Client: My target is an archaeal Lrp/AsnC family transcriptional regulator, possibly just one domain: MNESITAYVLIKTEVGKTDFVLKDILDIPKVSKGTMVTGDYDIVVEIVSDSVDDILSTVAQEIRQIRDVTETKTLIGTKLPSYSPRGNL

My starting nanobody, numbered sequentially along the chain, is: QVQLVESGGGLVQAGASLRLSCAASGSLENPIGPIMGWYRQAPGKQRELVAAISMRRGLTNYADSVKGRFTISRDRAKNMVYLQMNSLKPEDTAVYYCNFRYRIDGERKESWGQGTQVTVSS

Predicted complex (target, then binder):
Amino acid sequence: MNESITAYVLIKTEVGKTDFVLKDILDIPKVSKGTMVTGDYDIVVEIVSDSVDDILSTVAQEIRQIRDVTETKTLIGTKLPSYSPRGNL
Amino acid sequence: QVQLVESGGGLVQAGASLRLSCAASGSLENPIGPIMGWYRQAPGKQRELVAAISMRRGLTNYADSVKGRFTISRDRAKNMVYLQMNSLKPEDTAVYYCNFRYRIDGERKESWGQGTQVTVSS
């Protein structure tokens, strides 16, 4: 029942390198989406995976190894209880 | 604009091997994030990832159920992807679909093949 976990990875890059970093990120098969953003981070990445360990390994071994990535912050999605329009817990 | 043709399916006994091929054709200039792969769908089940590979960097992703048994590889020059399926089990029986996803002009694009049947008998 937990065959798919969604994580969001916030990425800072070296100044002027964001487009190169994004190109390399989009070559990672586990990355479902990657978008340049404004603010303290430069890229937001969505990873969909079977396990948290796989997500963390992808961040450490594939994303953080990209040249000009200076910081990552990983947000692991959690599942909420199912709700209907009339509500129940 | 990209067309995918799978081949290599068939009927085999449990424990046997098969090799699937997928050729991508059509006009495609400088795609961003070109990833090819294989999904499968058994009767009554949802389509699931089997394996994917980045065409530019060769990075791979495998479903847990096939790790150690299946190997994906690519030929960049021919725009082909291959799936070597070893130690086949009856539960590997499904239609296998080639998939190609990429970005062009900022838009995400995705193409699917028509599928090739793999049947594994005990």

Where does it sit?

Consultant: On the target's helical residues Leu22, Lys23, Asp24, Leu26 and Asp27, the loop from Ile28 to Val31, and the strand from Ser32 to Gly34. Binder CDR1 and CDR2 cover the helix and loop, while CDR3 hydrogen-bonds to the loop and strand backbone. All structures and binding effects here are computed, and only experiments could confirm them.

Client: What does p.Arg56Leu do to the nanobody?

Consultant: Computed binding goes down sharply. In CDR2, Arg56 forms salt bridges with target Asp24 and Asp27. Leucine has no charge to offer this acidic pair, which may be why the variant has no reliable placement.

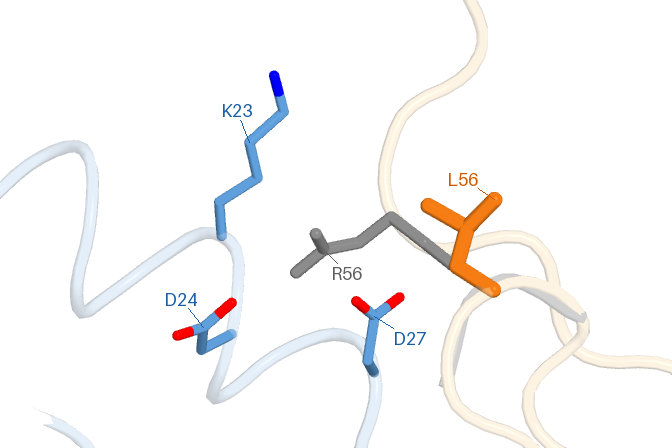
p.Arg56Leu is overlaid on the earlier pose near Lys23, Asp24 and Asp27, with the old side chain gray, the new one orange and target residues blue. Here and below, any dashes link polar atoms that lie close in one sampled model; some don't hold up in repeat predictions, and the text doesn't count them.

Client: And p.Ser54Trp?

Consultant: It is expected to hurt badly. Ser54, also in CDR2, lies against target Asp27 and hydrogen-bonds to its backbone. Tryptophan probably cannot fit so close, and the pose becomes uncertain.

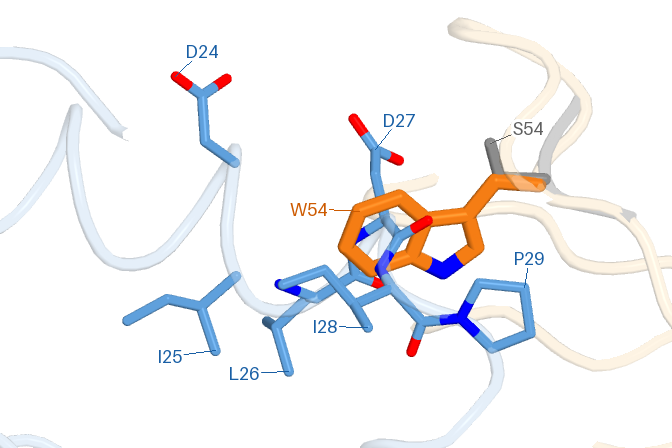
p.Ser54Trp is overlaid on the earlier pose near target Asp27 and Pro29.

Client: What about p.Arg108His in CDR3?

Consultant: Computed binding stays about level. Arg108 hydrogen-bonds to the backbone of target Ser32, whereas histidine bonds to that of Gly34 and rests against Lys33 and Gly34. Binder Ile35 also reaches target Asp27. It looks like an even trade, and the starting design stays.

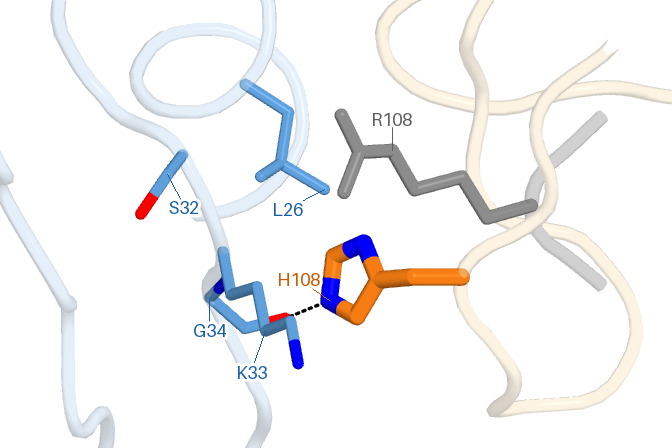
p.Arg108His is shown beside target Ser32, Lys33 and Gly34.

Client: Suppose p.Ser54Pro and p.Arg56Tyr go in together?

Consultant: The modelled interface deteriorates severely, leaving no dependable pose. Proline lacks the serine's hydroxyl, and tyrosine cannot form the arginine's salt bridges. Both original residues engage target Asp27, so either edit could be responsible.

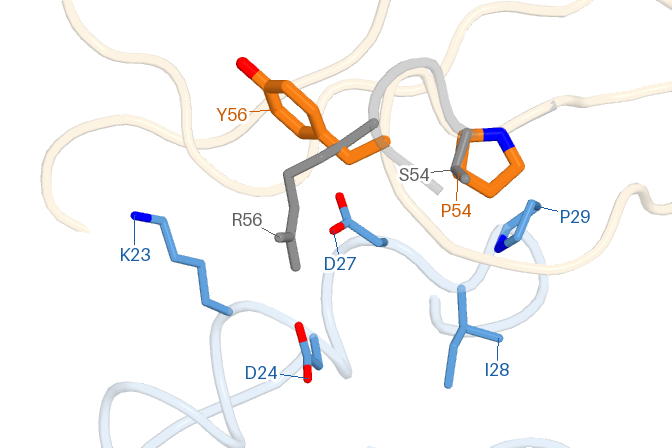
p.Ser54Pro and p.Arg56Tyr are overlaid on the earlier pose near target Asp24 and Asp27.

Client: How does p.Pro34Ile fare?

Consultant: Computed binding goes up, making this the best design so far. Proline and isoleucine alike only graze target Asp27 from CDR1, but binder Ile35 now leans on Asp27 and binder Arg57 on target Asp24. Removing proline's backbone constraint may let the neighbors settle closer.

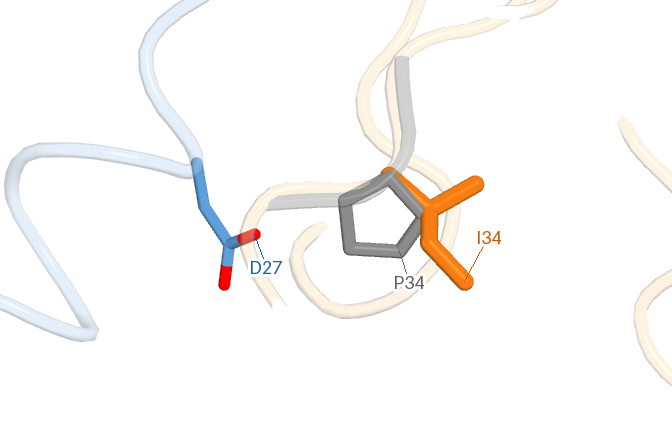
p.Pro34Ile is shown beside target Asp27.

Client: With Ile34 kept, what does p.Leu28Phe do?

Consultant: It is expected to hurt. Neither side chain at this CDR1 position makes lasting contact with the target, yet binder Arg103 loses its hydrogen bond to the backbone of target Gly34. The effect seems indirect, perhaps through loop shape.

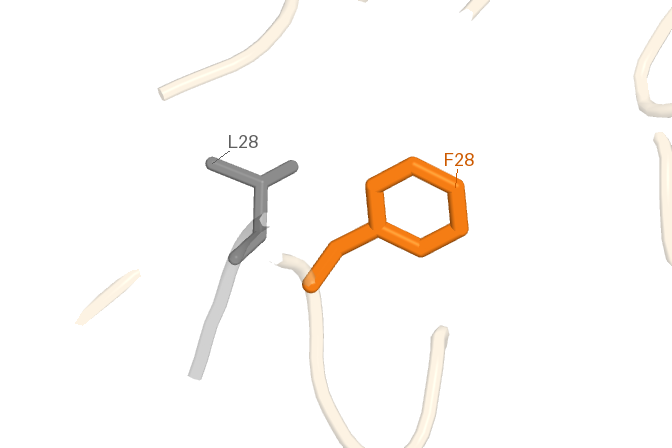
p.Leu28Phe is shown with no target residue close enough to draw.

Client: And p.Pro31Leu, in the same loop?

Consultant: The modelled interface deteriorates. Both proline and leucine stay clear of the target, and the same bond from binder Arg103 to target Gly34 disappears. The contacts do not reveal why.

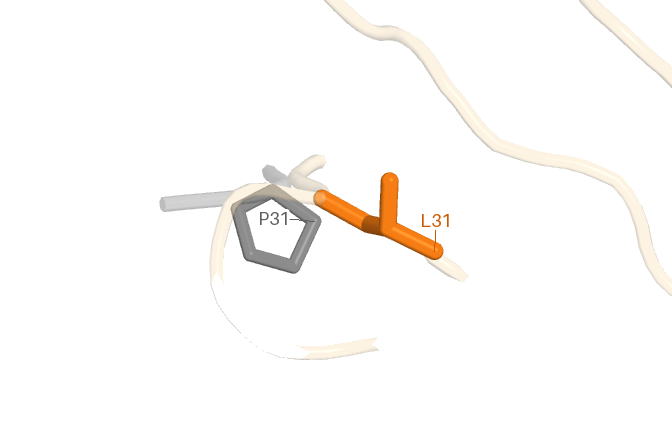
p.Pro31Leu is shown with no target residue within drawing range.

Client: What about p.Gly33Phe with p.Ile53Lys?

Consultant: Computed binding drops steeply, with no trustworthy pose. Binder Gly33 brushes target Leu26 and Asp27, and Ile53 brushes target Pro29. A ring could crowd CDR1, or a charge could unsettle CDR2, but the pair cannot tell us which.

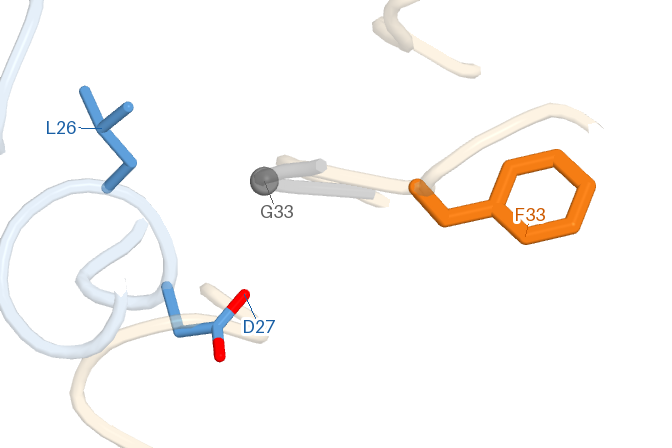
p.Gly33Phe is overlaid on the earlier pose near target Leu26 and Asp27.

Client: What happens with p.Ile35Met?

Consultant: This is expected to hurt greatly, and the nanobody's placement becomes unclear. Ile35 in CDR1 sits against target Asp27 and Pro29. Methionine is also hydrophobic, but longer and more flexible, so the branched shape probably matters.

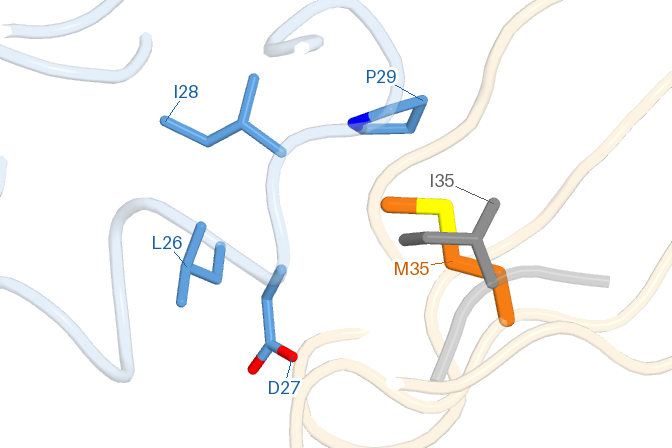
p.Ile35Met is shown near target Asp27 and Pro29.

Client: And p.Arg56Pro?

Consultant: The modelled interface deteriorates drastically and loses its defined pose. In the best design so far, Arg56 supplements its salt bridges with a hydrogen bond to the backbone of target Lys23. Proline can supply neither and may also distort CDR2.

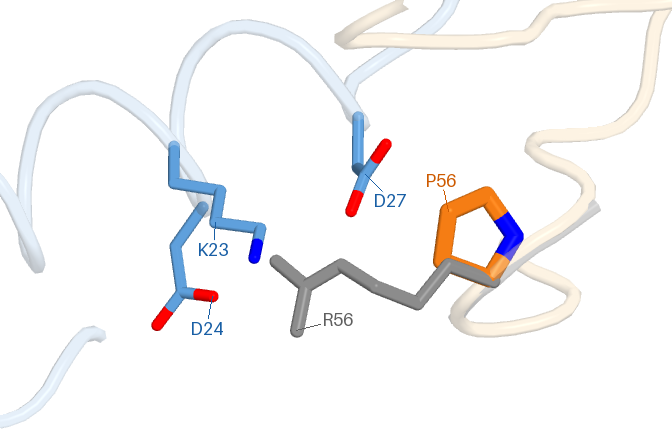
p.Arg56Pro is overlaid on the earlier pose near target Lys23, Asp24 and Asp27.

Client: How about p.Ala52Trp plus p.Arg101Asn?

Consultant: Computed binding falls a long way, and no convincing pose remains. Ala52 in CDR2 just skims target Pro29, while Arg101 in CDR3 hydrogen-bonds to the backbone of target Pro29 and Val31. Tryptophan may be too bulky, asparagine too short, or both.

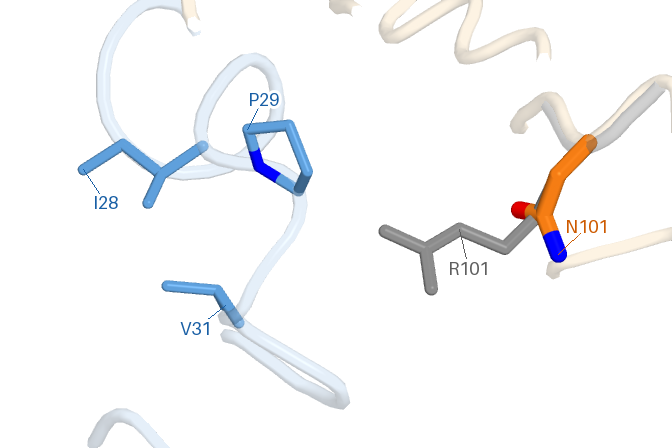
p.Arg101Asn is overlaid on the earlier pose near target Pro29 and Val31.

Client: What does p.Arg56Asp give?

Consultant: It is expected to hurt severely, with the pose unresolved. A negative charge replaces the partner of target Asp24 and Asp27, presumably turning attraction into repulsion.

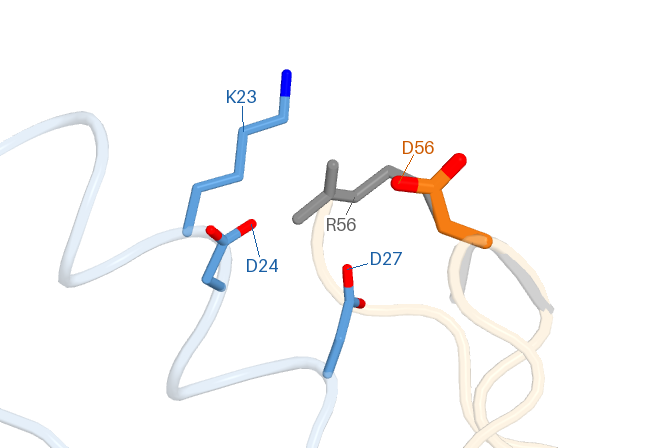
p.Arg56Asp is overlaid on the earlier pose near target Asp24 and Asp27.

Client: And p.Arg108Gln?

Consultant: The modelled interface improves, and this becomes the best design so far. In the Ile34 design, Arg108 only grazes target Ser32, whereas glutamine hydrogen-bonds to its backbone. A shorter, neutral amide may suit a spot next to target Lys33. The gain comes despite two lost backbone bonds, from binder Arg56 to target Lys23 and from binder Arg101 to target Pro29.

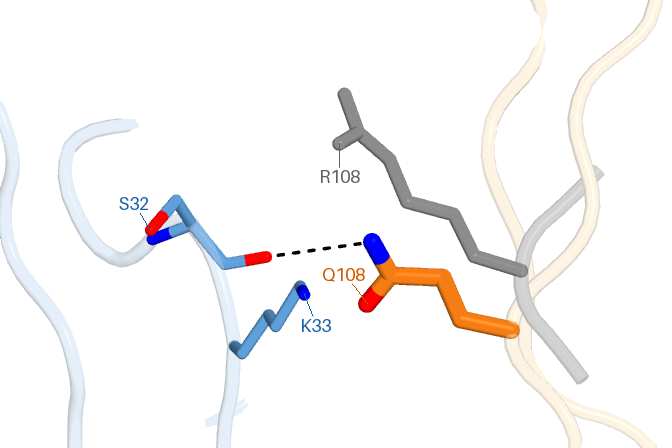
p.Arg108Gln is shown beside target Ser32 and Lys33.

Client: Carrying Ile34 and Gln108, what about p.Ile32Trp with p.Ile53Tyr?

Consultant: Computed binding goes down heavily, without a reliable pose. Binder Ile32 makes a hydrophobic contact with target Leu26, and Ile53 lies at the edge of target Pro29. Either aromatic ring might be too large, and their effects cannot be separated.

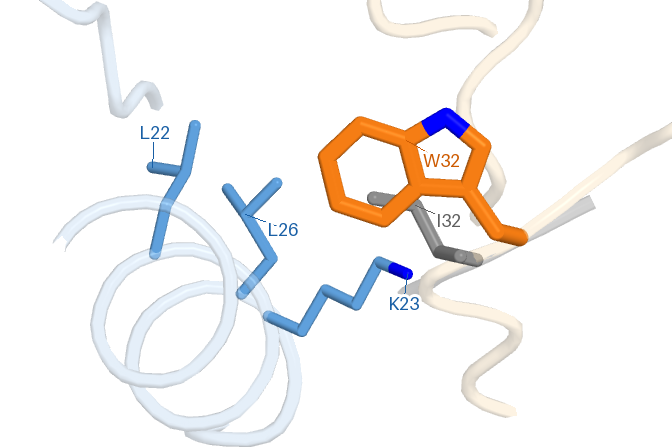
p.Ile32Trp is shown near target Leu22, Lys23 and Leu26.

Client: And p.Ser54Gly with p.Leu59Asp?

Consultant: Together they are expected to hurt a great deal, and the placement is uncertain. Glycine removes the side chain that meets target Asp27. Aspartate puts a charge where Leu59, in CDR2, covers the nonpolar target residues Ile28 and Pro29. Either could account for the loss.

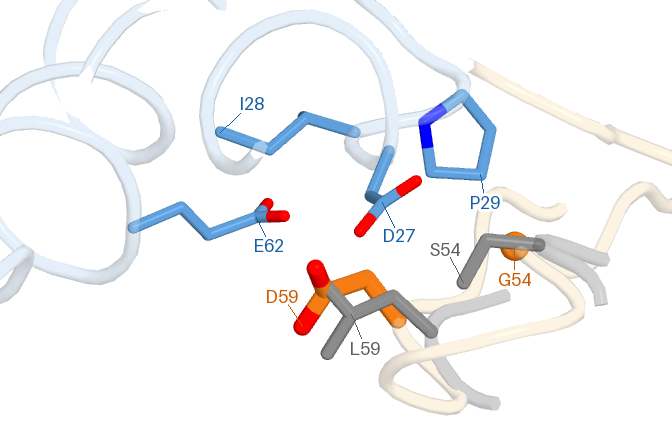
p.Ser54Gly and p.Leu59Asp are shown near target Asp27, Ile28 and Pro29.

Client: What does p.Arg56Lys do?

Consultant: The modelled interface deteriorates sharply, again without a settled pose. Lysine keeps the positive charge, so charge alone appears insufficient. Arginine's longer reach and broad guanidinium group probably let it bridge target Asp24 and Asp27 at once.

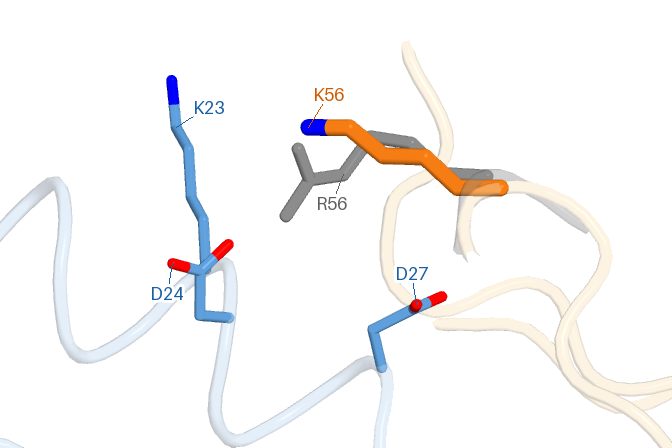
p.Arg56Lys is shown near target Lys23, Asp24 and Asp27.

Client: How about p.Pro31Met with p.Arg57Leu?

Consultant: Computed binding goes up, giving a new best design so far. Binder Met31, like the proline, has no lasting target contact. In CDR2, Leu57 gives up the arginine's contact and backbone hydrogen bond with target Asp24 but stays against Asp27. Binder Ser54 gains another hydrogen bond to Asp27 and a contact with target Pro29. CDR2 may be seated more snugly, though neither edit can be credited alone.

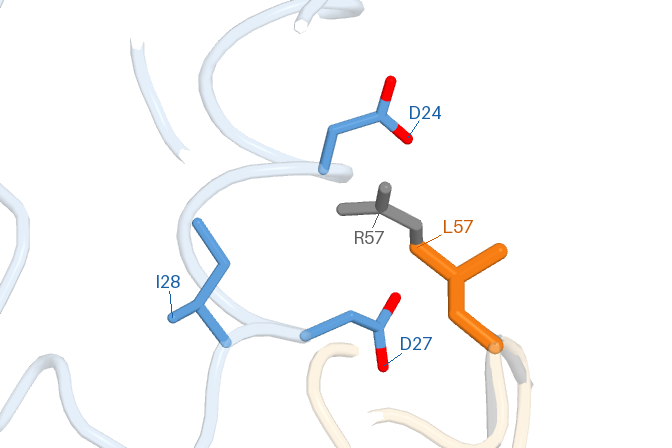
p.Arg57Leu is shown beside target Asp24, Asp27 and Ile28.

Client: On that design, what about p.Arg101Ser?

Consultant: It is expected to hurt badly, and no dependable pose emerges. Arg101 hydrogen-bonds to the backbone of target Val31, and serine is probably too short to span that gap.

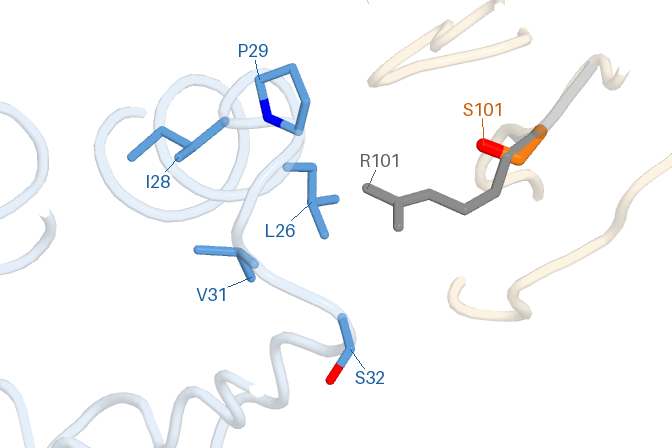
p.Arg101Ser is overlaid on the earlier pose near target Pro29 and Val31.

Client: Which design is best overall?

Consultant: The one carrying p.Pro31Met, p.Pro34Ile, p.Arg57Leu and p.Arg108Gln: QVQLVESGGGLVQAGASLRLSCAASGSLENMIGIIMGWYRQAPGKQRELVAAISMRLGLTNYADSVKGRFTISRDRAKNMVYLQMNSLKPEDTAVYYCNFRYRIDGEQKESWGQGTQVTVSS

Its computed binding is far above that of the starting design, although its modelled interface is only moderately certain.

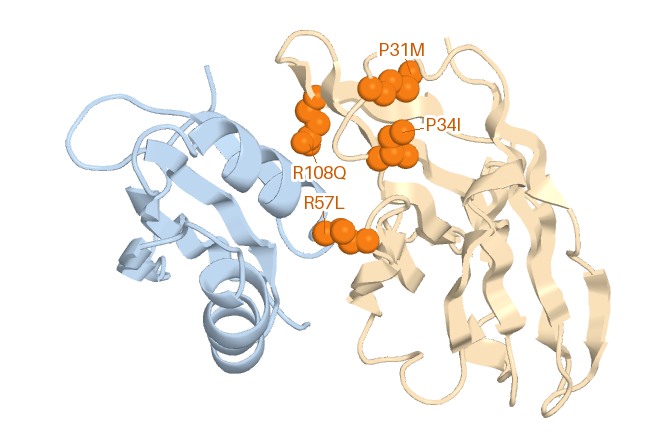
The final complex has the target in pale blue, the binder in pale orange and side chains differing from the start as orange spheres.

Client: So what does this target want from a binder?

Consultant: At the acidic helix, the predictions favor arginine at binder position 56, bridging target Asp24 and Asp27 even with target Lys23 close by. Beside it they favor a small hydrogen-bonding serine at 54.

For the nonpolar surface, they favor branched Ile35 against target Pro29. The best design also keeps Ile32 on target Leu26, Leu59 on target Ile28 and Pro29, and Asn61 on target Lys30, though none of those three is tested alone. Isoleucine is preferred to proline at binder position 34, and Met31 and Leu57 are supported only as a pair.

Along the target's exposed backbone, the predictions favor hydrogen bonds from CDR3: long Arg101 to Val31, Arg103 to Gly34 and neutral Gln108 to Ser32. They argue against replacing binder Arg56, even with lysine, shortening Arg101, adding bulk at 54 or swapping Ile35 for methionine. CDR1 positions away from the target also need care, since phenylalanine at 28 and leucine at 31 each lower computed binding.